Designing a nanobody against a MalT-like TPR domain

A lone arginine stands out in an otherwise uncharged, mostly helical site on our target, a MalT-like TPR region domain-containing protein from Desulfovibrionaceae. The binder is a 124-residue nanobody. Every structure and outcome here is a computed prediction, with no affinity measurement behind it.

Target: MCAASQIGALNRQGMRACAMGDLANASFLLHQALRQAQGMGLEGFIPKLRNNLGLILALSGRTEDARLAFETALAEAEARWGGETRLHASIRDNIIAVSAAPGPQ

Starting nanobody: QVQLQESGGGLVQAGGSLRLSCTVSGRTLNSGSVGWFRQAAGKGREFVAAMIVLFSMPYHTDSVKGRFTISKDSAKNTMYLQMNSLKPEDTAVYYCAHGDKNRISEKPENYDNWGQGTQVTVSS

This is the structural model for those sequences.
């Protein structure tokens, strides 16, 4: 399995775990994916992975950490591809959602 | 009290498409999770797809991935299940369900509110 495929698989497995509420495993897998992307110089993966870490943090109740992760991902995506991509829009929506989150808890 | 009403079911030939709707009343659809389950004759309720509403995070079971898409329209307080490339084995009563937790569960008992169901029949 090539490095890009491995990073993709870690991301998918991590986000499946996140959706099912296994936030510790999700965090572990996403940090692995991020470390591999950084170590291999595959920097195109980084904004998406950091956004996904933001989602995991938000669902863990770590709202301020999530906002920082989203804002970092937004700046990285903007610097790399500009502000008119689907990823950029998605990260902005996540920032809005985490800032307004009324939670059922 | 959250109340759910499904619509959009019907009879369709194999290979066809249907769009199911789940209209939510009693609260704004802005948190928790909404799932679609289906129940074929003589079987238990099977998980199809769900969304963590706050971040629009969808999840689909493997058997429908690529064919079915869950989505929402917050202005209409409605969730959708777009079903393409329908097969006879997709024939079932489809239910939408809402749970208060921001997580998806494939277990029906983890959802607090249920609709009445809508029949989907796929003829070969």
């Amino acid at each position: 399995m090539c490095a890009a495929s491995q990073i993709g698989a870690l991301n998918r497995q991590g986000m499946r775990a996140c959706a099912m509420g296994d936030l510790a495993n999700a965090s572990f897998l996403l940090h692995q994916a991020l470390r591999q992307a950084q170590g291999m110089g595959l920097e195109g993966f980084i904004p998406k992975l950091r956004n996904n870490l933001g989602l995991i943090l938000a669902l863990s109740g770590r709202t301020e950490d999530a906002r920082l992760a989203f804002e970092t991902a937004l700046a990285e995506a903007e610097a790399r591809w500009g502000g008119e991509t689907r990823l950029h829009a998605s990260i902005r929506d996540n920032i809005i959602a985490v800032s307004a989150a009324p939670g059922p808890q | 009290q959250v109340q759910l009403q499904e619509s959009g079911g019907g009879l369709v030939q194999a290979g066809g498409s249907l769009r199911l709707s789940c209209t939510v009343s009693g609260r704004t659809l802005n948190s928790g999770s909404v799932g679609w389950f289906r129940q074929a004759a003589g079987k238990g309720r099977e998980f199809v797809a769900a969304m963590i509403v706050l971040f629009s995070m969808p999840y689909h079971t493997d058997s429908v991935k690529g064919r079915f898409t869950i989505s929402k329209d917050s202005a209409k307080n409605t969730m959708y299940l777009q079903m393409n490339s329908l097969k006879p084995e997709d024939t079932a009563v489809y239910y939408c369900a809402h749970g208060d937790k921001n997580r998806i569960s494939e277990k029906p008992e983890n959802y607090d509110n249920w609709g009445q169901g809508t029949q989907v029949t796929v003829s070969s």

Numbering runs sequentially along each chain, without antibody conventions. Residues belong to the binder unless labelled as the target's. Each variant is made from the reference, the best design so far, and compared with it.

1. Problem: What happens with F55W in CDR2 and R103Y in CDR3? Solution: The variant scores far below the reference, with no reliable pose. In the reference, F55 nestles among target L55, A58, L59, F70, N94, A97 and V98, while R103 touches target G21. Tryptophan may be too large for that hydrophobic pocket, but either mutation could be responsible.

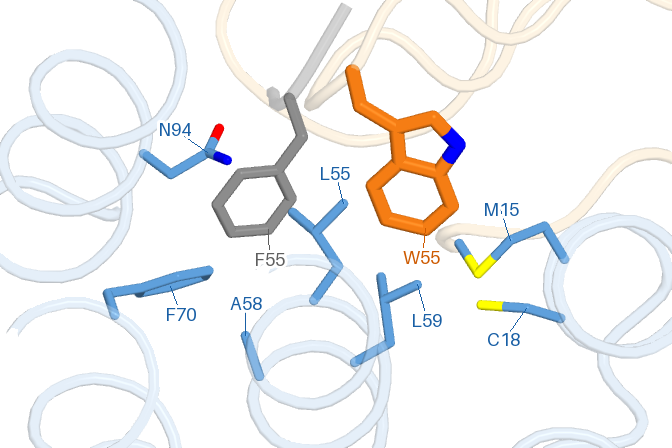
F55W near target L55, L59 and F70, with the old side chain gray, the new one orange and target residues blue. Each close-up shows one of several predicted models, with close polar atoms joined by dashes; the text goes by what most predictions agree on, which may be fewer bonds.

2. Problem: How do V53P and M57F, both in CDR2, fare? Solution: They are predicted to destabilize the complex. Position 53 makes no lasting contact either way. M57 touches target L59, and F57 adds target M15, C18, A19 and L55, but I52 loses target A19 and I104 loses target M20. The ring may crowd its neighbors, or proline may distort the loop.

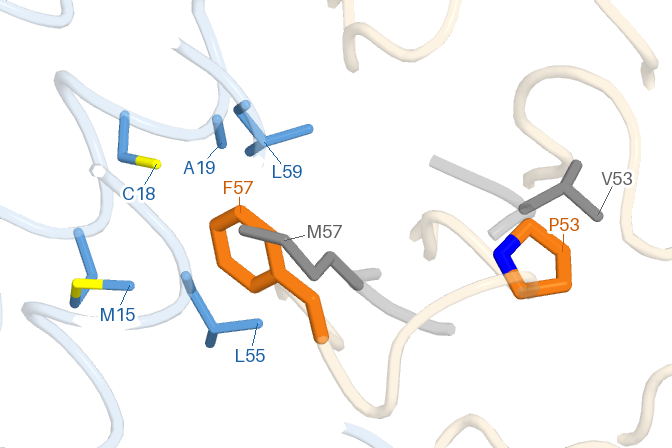
M57F and V53P, with target M15, C18, A19, L55 and L59.

3. Problem: Does removing a CDR3 charge through D100V matter? Solution: The variant scores level with the reference and is not kept. Neither side chain steadily touches the target, which may explain the indifference.

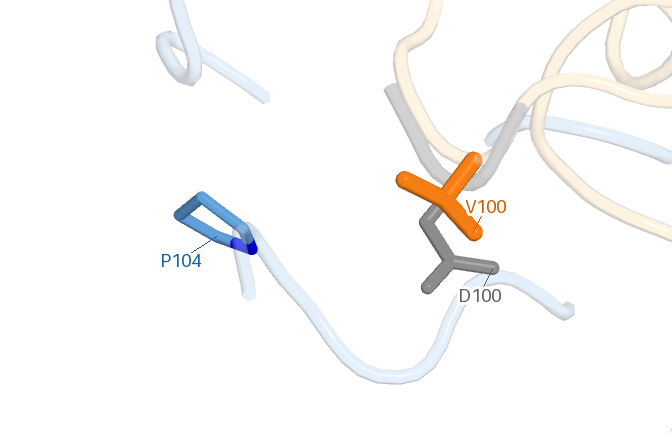
D100V, with target P104.

4. Problem: What about S31K in CDR1 with L54N in CDR2? Solution: The pair is predicted to destabilize the complex greatly. L54 rests against target A97 and A101, which polar asparagine only grazes, and position 31 stays out of contact. E106 gains a salt bridge to target R16, but K65 approaches the like-charged target R12. Lost hydrophobic packing is a plausible, unisolated cause.

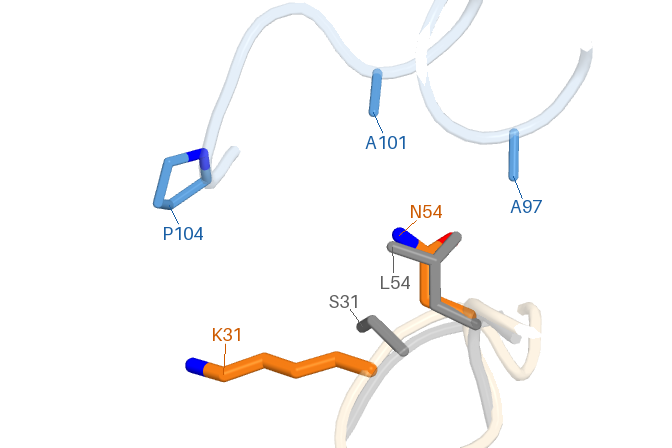
L54N and S31K, with target A97, A101 and P104.

5. Problem: What does shortening a CDR3 side chain with I104V do? Solution: Predicted stability is essentially unchanged, and the reference stays. Valine, like isoleucine, contacts target A19 and M20 and keeps the backbone-to-backbone hydrogen bond with target A19. The extra carbon seems dispensable.

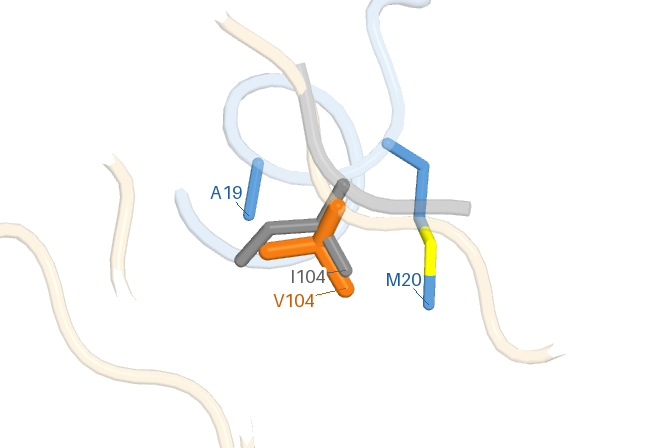
I104V, with target A19 and M20.

6. Problem: How does the complex respond to G32P in CDR1 and I52N in CDR2? Solution: The score falls far below the reference, and no dependable pose emerges. G32 has no steady contact, whereas I52 lies against target A19 and L59. Asparagine probably suits that nonpolar surface poorly, though proline could also strain CDR1.

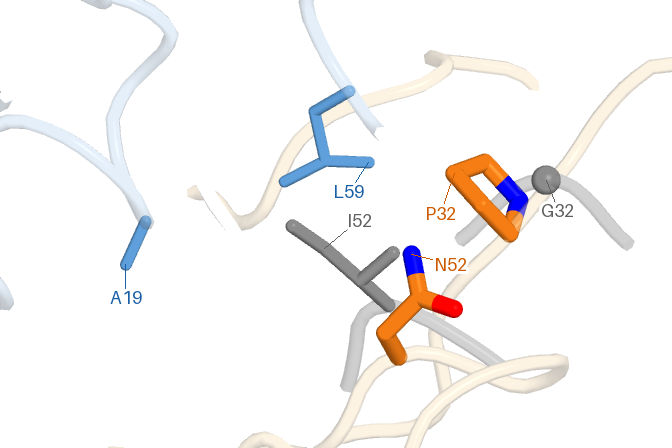
I52N and G32P, with target A19 and L59.

7. Problem: What follows from N102F in CDR3? Solution: The mutation is predicted to destabilize the complex. Phenylalanine keeps asparagine's contact with target L59 and adds target P104, but F55 loses target N94. The new ring may disturb how F55 sits.

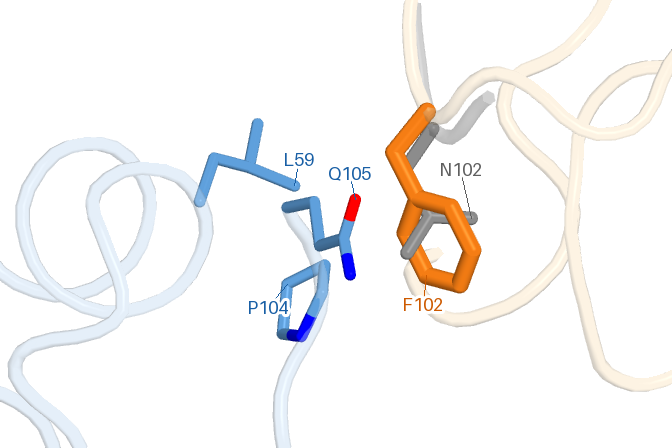
N102F, with target L59, P104 and Q105.

8. Problem: And a ring in CDR2, through L54F? Solution: This variant scores below the reference. Leucine reaches target A97 and A101, phenylalanine only the former, and I104 loses target M20. A flat ring apparently fits these small residues less well.

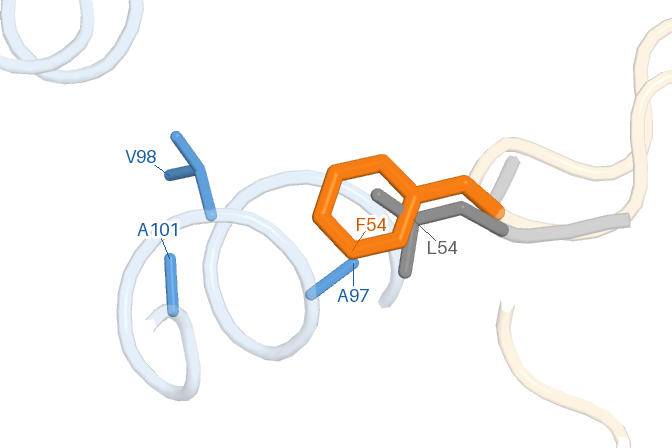
L54F, with target A97, V98 and A101.

9. Problem: Where do F55I and Y59Q in CDR2, with N102F in CDR3, lead? Solution: They score far below the reference, leaving the pose uncertain. The variant gives up the pocket-filling ring of F55 and replaces Y59, which hydrogen-bonds to target R16 and touches target M20. N102F is already unfavorable alone, so the blame cannot be apportioned.

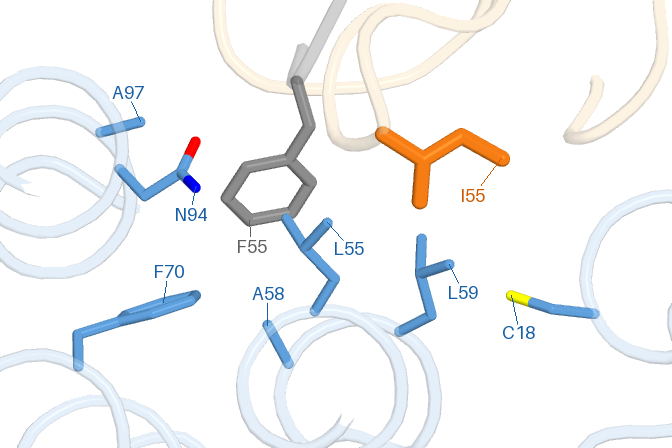
F55I, with target L55, L59, F70 and their neighbors.

10. Problem: What comes of N30T, F55Y and I104L, one in each CDR? Solution: The predicted destabilization is large. Position 30 loses a faint touch on target P102. Tyrosine stays in the pocket but misses target F70 and N94, perhaps because its hydroxyl is hard to bury. L104 still touches target A19 but loses the backbone hydrogen bond and target M20. Either of these last two mutations could be costly.

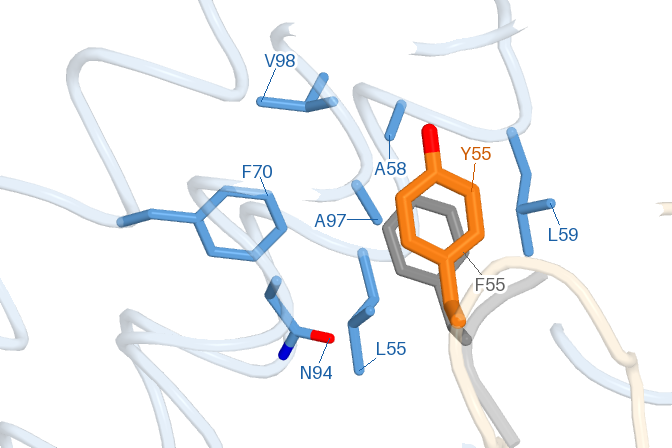
F55Y, with target L55, A58, L59, F70, N94, A97 and V98.

11. Problem: How do I52L and M57R in CDR2 compare with the reference? Solution: They score far below it and yield no trustworthy pose. Both original residues touch target L59. Leucine shifts the branch point and arginine brings charge to a nonpolar patch, so either might spoil the fit.

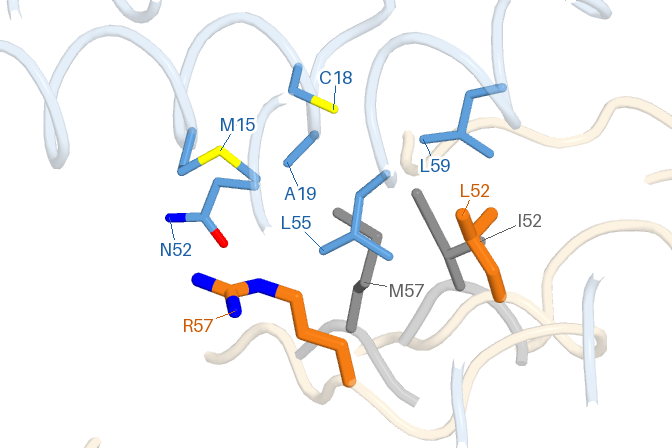
M57R and I52L, with target A19, L55, L59 and their neighbors.

12. Problem: What does F55I do alone? Solution: It is predicted to destabilize the complex severely. Isoleucine retains target L55 and L59 but loses target A58, F70, N94, A97 and V98. With the mutation isolated, we can infer that being hydrophobic is not enough: the pocket seems to need the ring's reach.

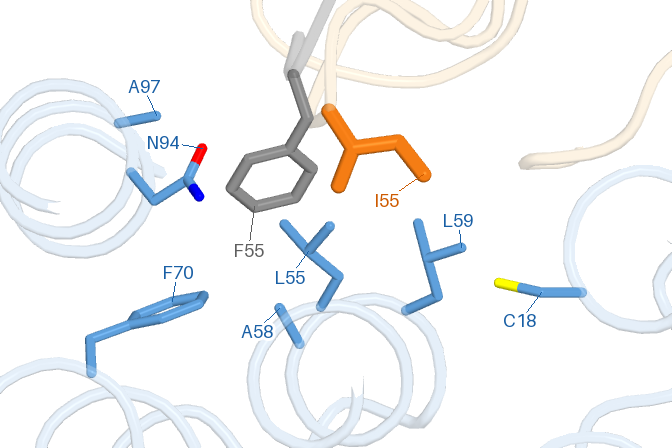
F55I, with target L55, A58, L59, F70 and their neighbors.

13. Problem: What if I52T in CDR2 joins N102L and E106I in CDR3? Solution: The variant lands far below the reference, without a credible pose. In the reference, I52 and N102 both meet target L59, and E106 brushes target M20. Threonine may cover the nonpolar surface too poorly, but the three effects are inseparable.

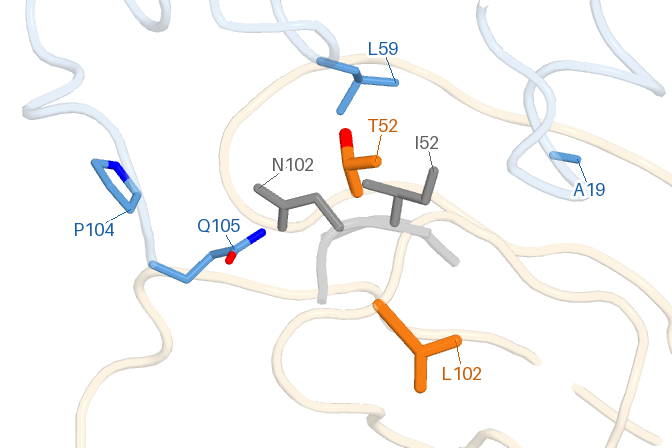
I52T and N102L, with target A19, L59, P104 and Q105.

14. Problem: How does adding a charge to CDR3 with N102E turn out? Solution: It is predicted to stabilize the complex and becomes the reference. Glutamate only skims target L59, which asparagine packs against, so the contacts do not explain the gain. Given N102F, this position may prefer a polar side chain.

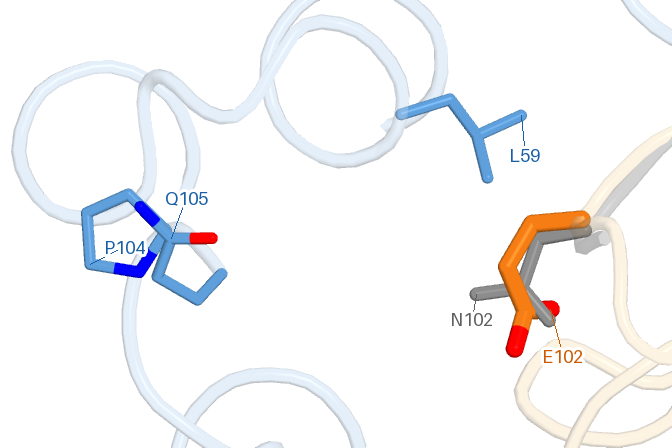
N102E, with target L59, P104 and Q105.

15. Problem: What is the effect of M57L and Y59V in CDR2? Solution: The pair scores above the reference and is carried forward. M57, by now against target C18, L55 and L59, gives way to a leucine on target M15 and A19. V59 keeps target M20 but drops target R16, which forms a salt bridge with E106. Compact aliphatic groups may suit this helix, though neither mutation earns the credit alone.

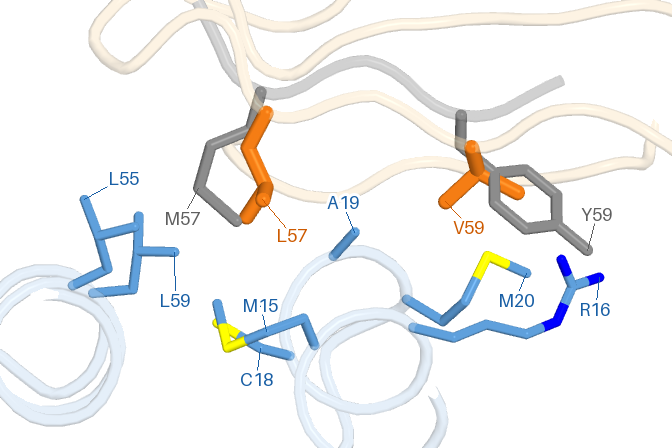
M57L and Y59V, with target M15, R16, A19, M20 and their neighbors.

16. Problem: What do V34I in CDR1, V53I in CDR2 and E106I in CDR3 do together? Solution: They are predicted to stabilize the complex, giving a new reference. Positions 34 and 53 make no steady target contact before or after. I106 forfeits the salt bridge to target R16 and only grazes target M20, which I104 also loses. Meanwhile, the backbone of framework H60 gains a hydrogen bond to target R16. That bond or better internal packing may outweigh the losses.

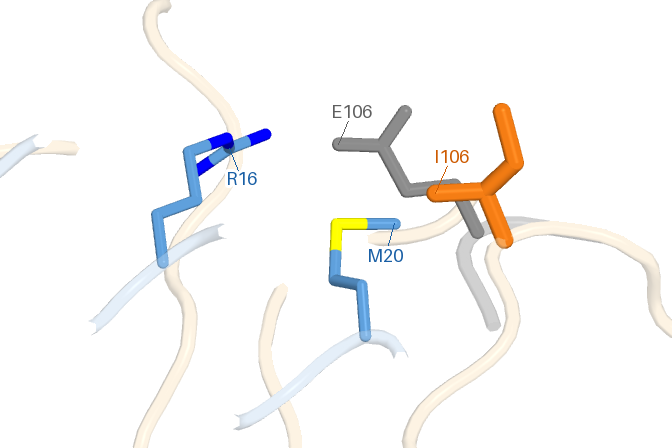
E106I, with target R16 and M20.

17. Problem: How about F55T and L57I in CDR2, plus R103S in CDR3? Solution: The score drops far below the reference, and the nanobody docks differently. T55 leaves the pocket and brushes target Q38 and E76. Position 57 moves from target M15 and A19 to target A75 and E76, and position 103 trades target G21 for a hydrogen bond to target H31. Losing the F55 ring is a likely contributor, as F55I suggests.

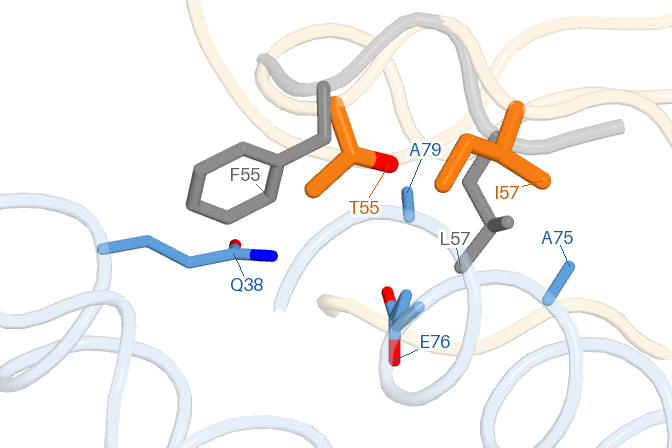
F55T and L57I, with the old binder laid onto the new pose near target Q38, A75, E76 and A79.

18. Problem: What results from I52K and L54M in CDR2? Solution: A large destabilization is predicted, with no convincing pose. Lysine puts a charge where I52 meets target A19 and L59, and flexible methionine replaces the leucine on target A97. The charge is the likelier culprit, though it is not tested alone.

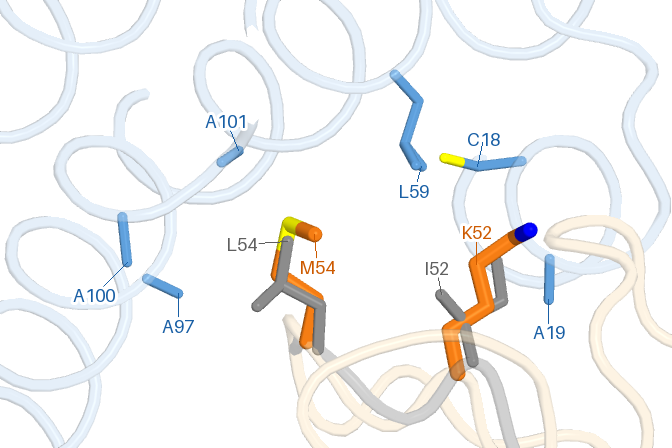
I52K and L54M, with target A19, L59, A97 and their neighbors.

19. Problem: How do R27S in CDR1 and L57D and P58I in CDR2 perform? Solution: They score far below the reference, and the pose is unresolved. R27 has no steady contact, and P58 merely skirts target A19. Aspartate probably suits target M15 and A19 poorly, while removing proline may loosen the loop.

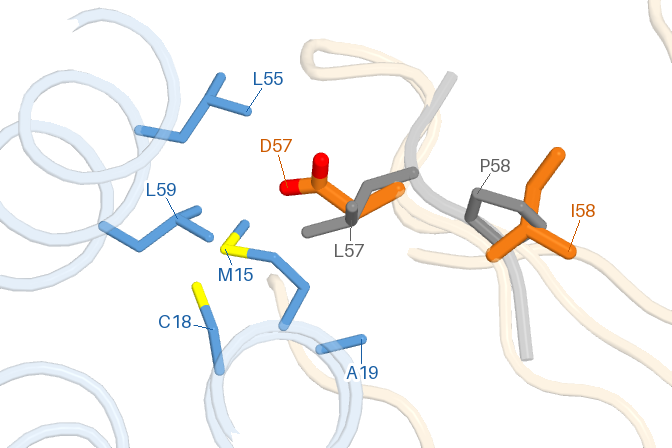
L57D and P58I, with the variant laid onto the earlier design's pose near target M15, A19 and L59.

The best design is variant 16, carrying V34I, V53I, M57L, Y59V, N102E and E106I. It scores far above the start, and its predicted interface is confident.

Final nanobody: QVQLQESGGGLVQAGGSLRLSCTVSGRTLNSGSIGWFRQAAGKGREFVAAMIILFSLPVHTDSVKGRFTISKDSAKNTMYLQMNSLKPEDTAVYYCAHGDKERISIKPENYDNWGQGTQVTVSS

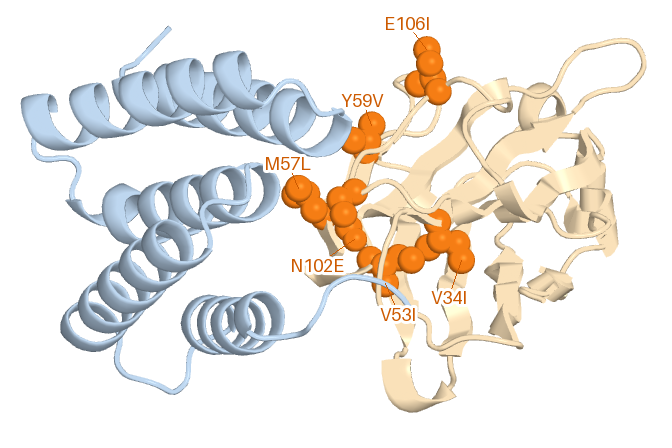
The final complex, with the target pale blue, the binder pale orange and side chains that differ from the start as orange spheres.

What does this target want? The predictions favor a hydrophobic CDR2 centered on F55, whose ring lies among target L55, A58, L59, N94 and A97. Around it they favor I52 on target A19 and L59, L54 on target A97, and compact aliphatic residues at 57 and 59 along target M15, R16, A19 and M20. Backbone hydrogen bonds link H60 to target R16 and position 104, isoleucine or valine, to target A19. R103 rests on target G21, and glutamate is preferred at 102.

The predictions disfavor replacing F55 or putting phenylalanine at 54 or 102. On the weaker evidence of combined mutations, they also disfavor replacing I52, a polar residue at 54, or charge at 57.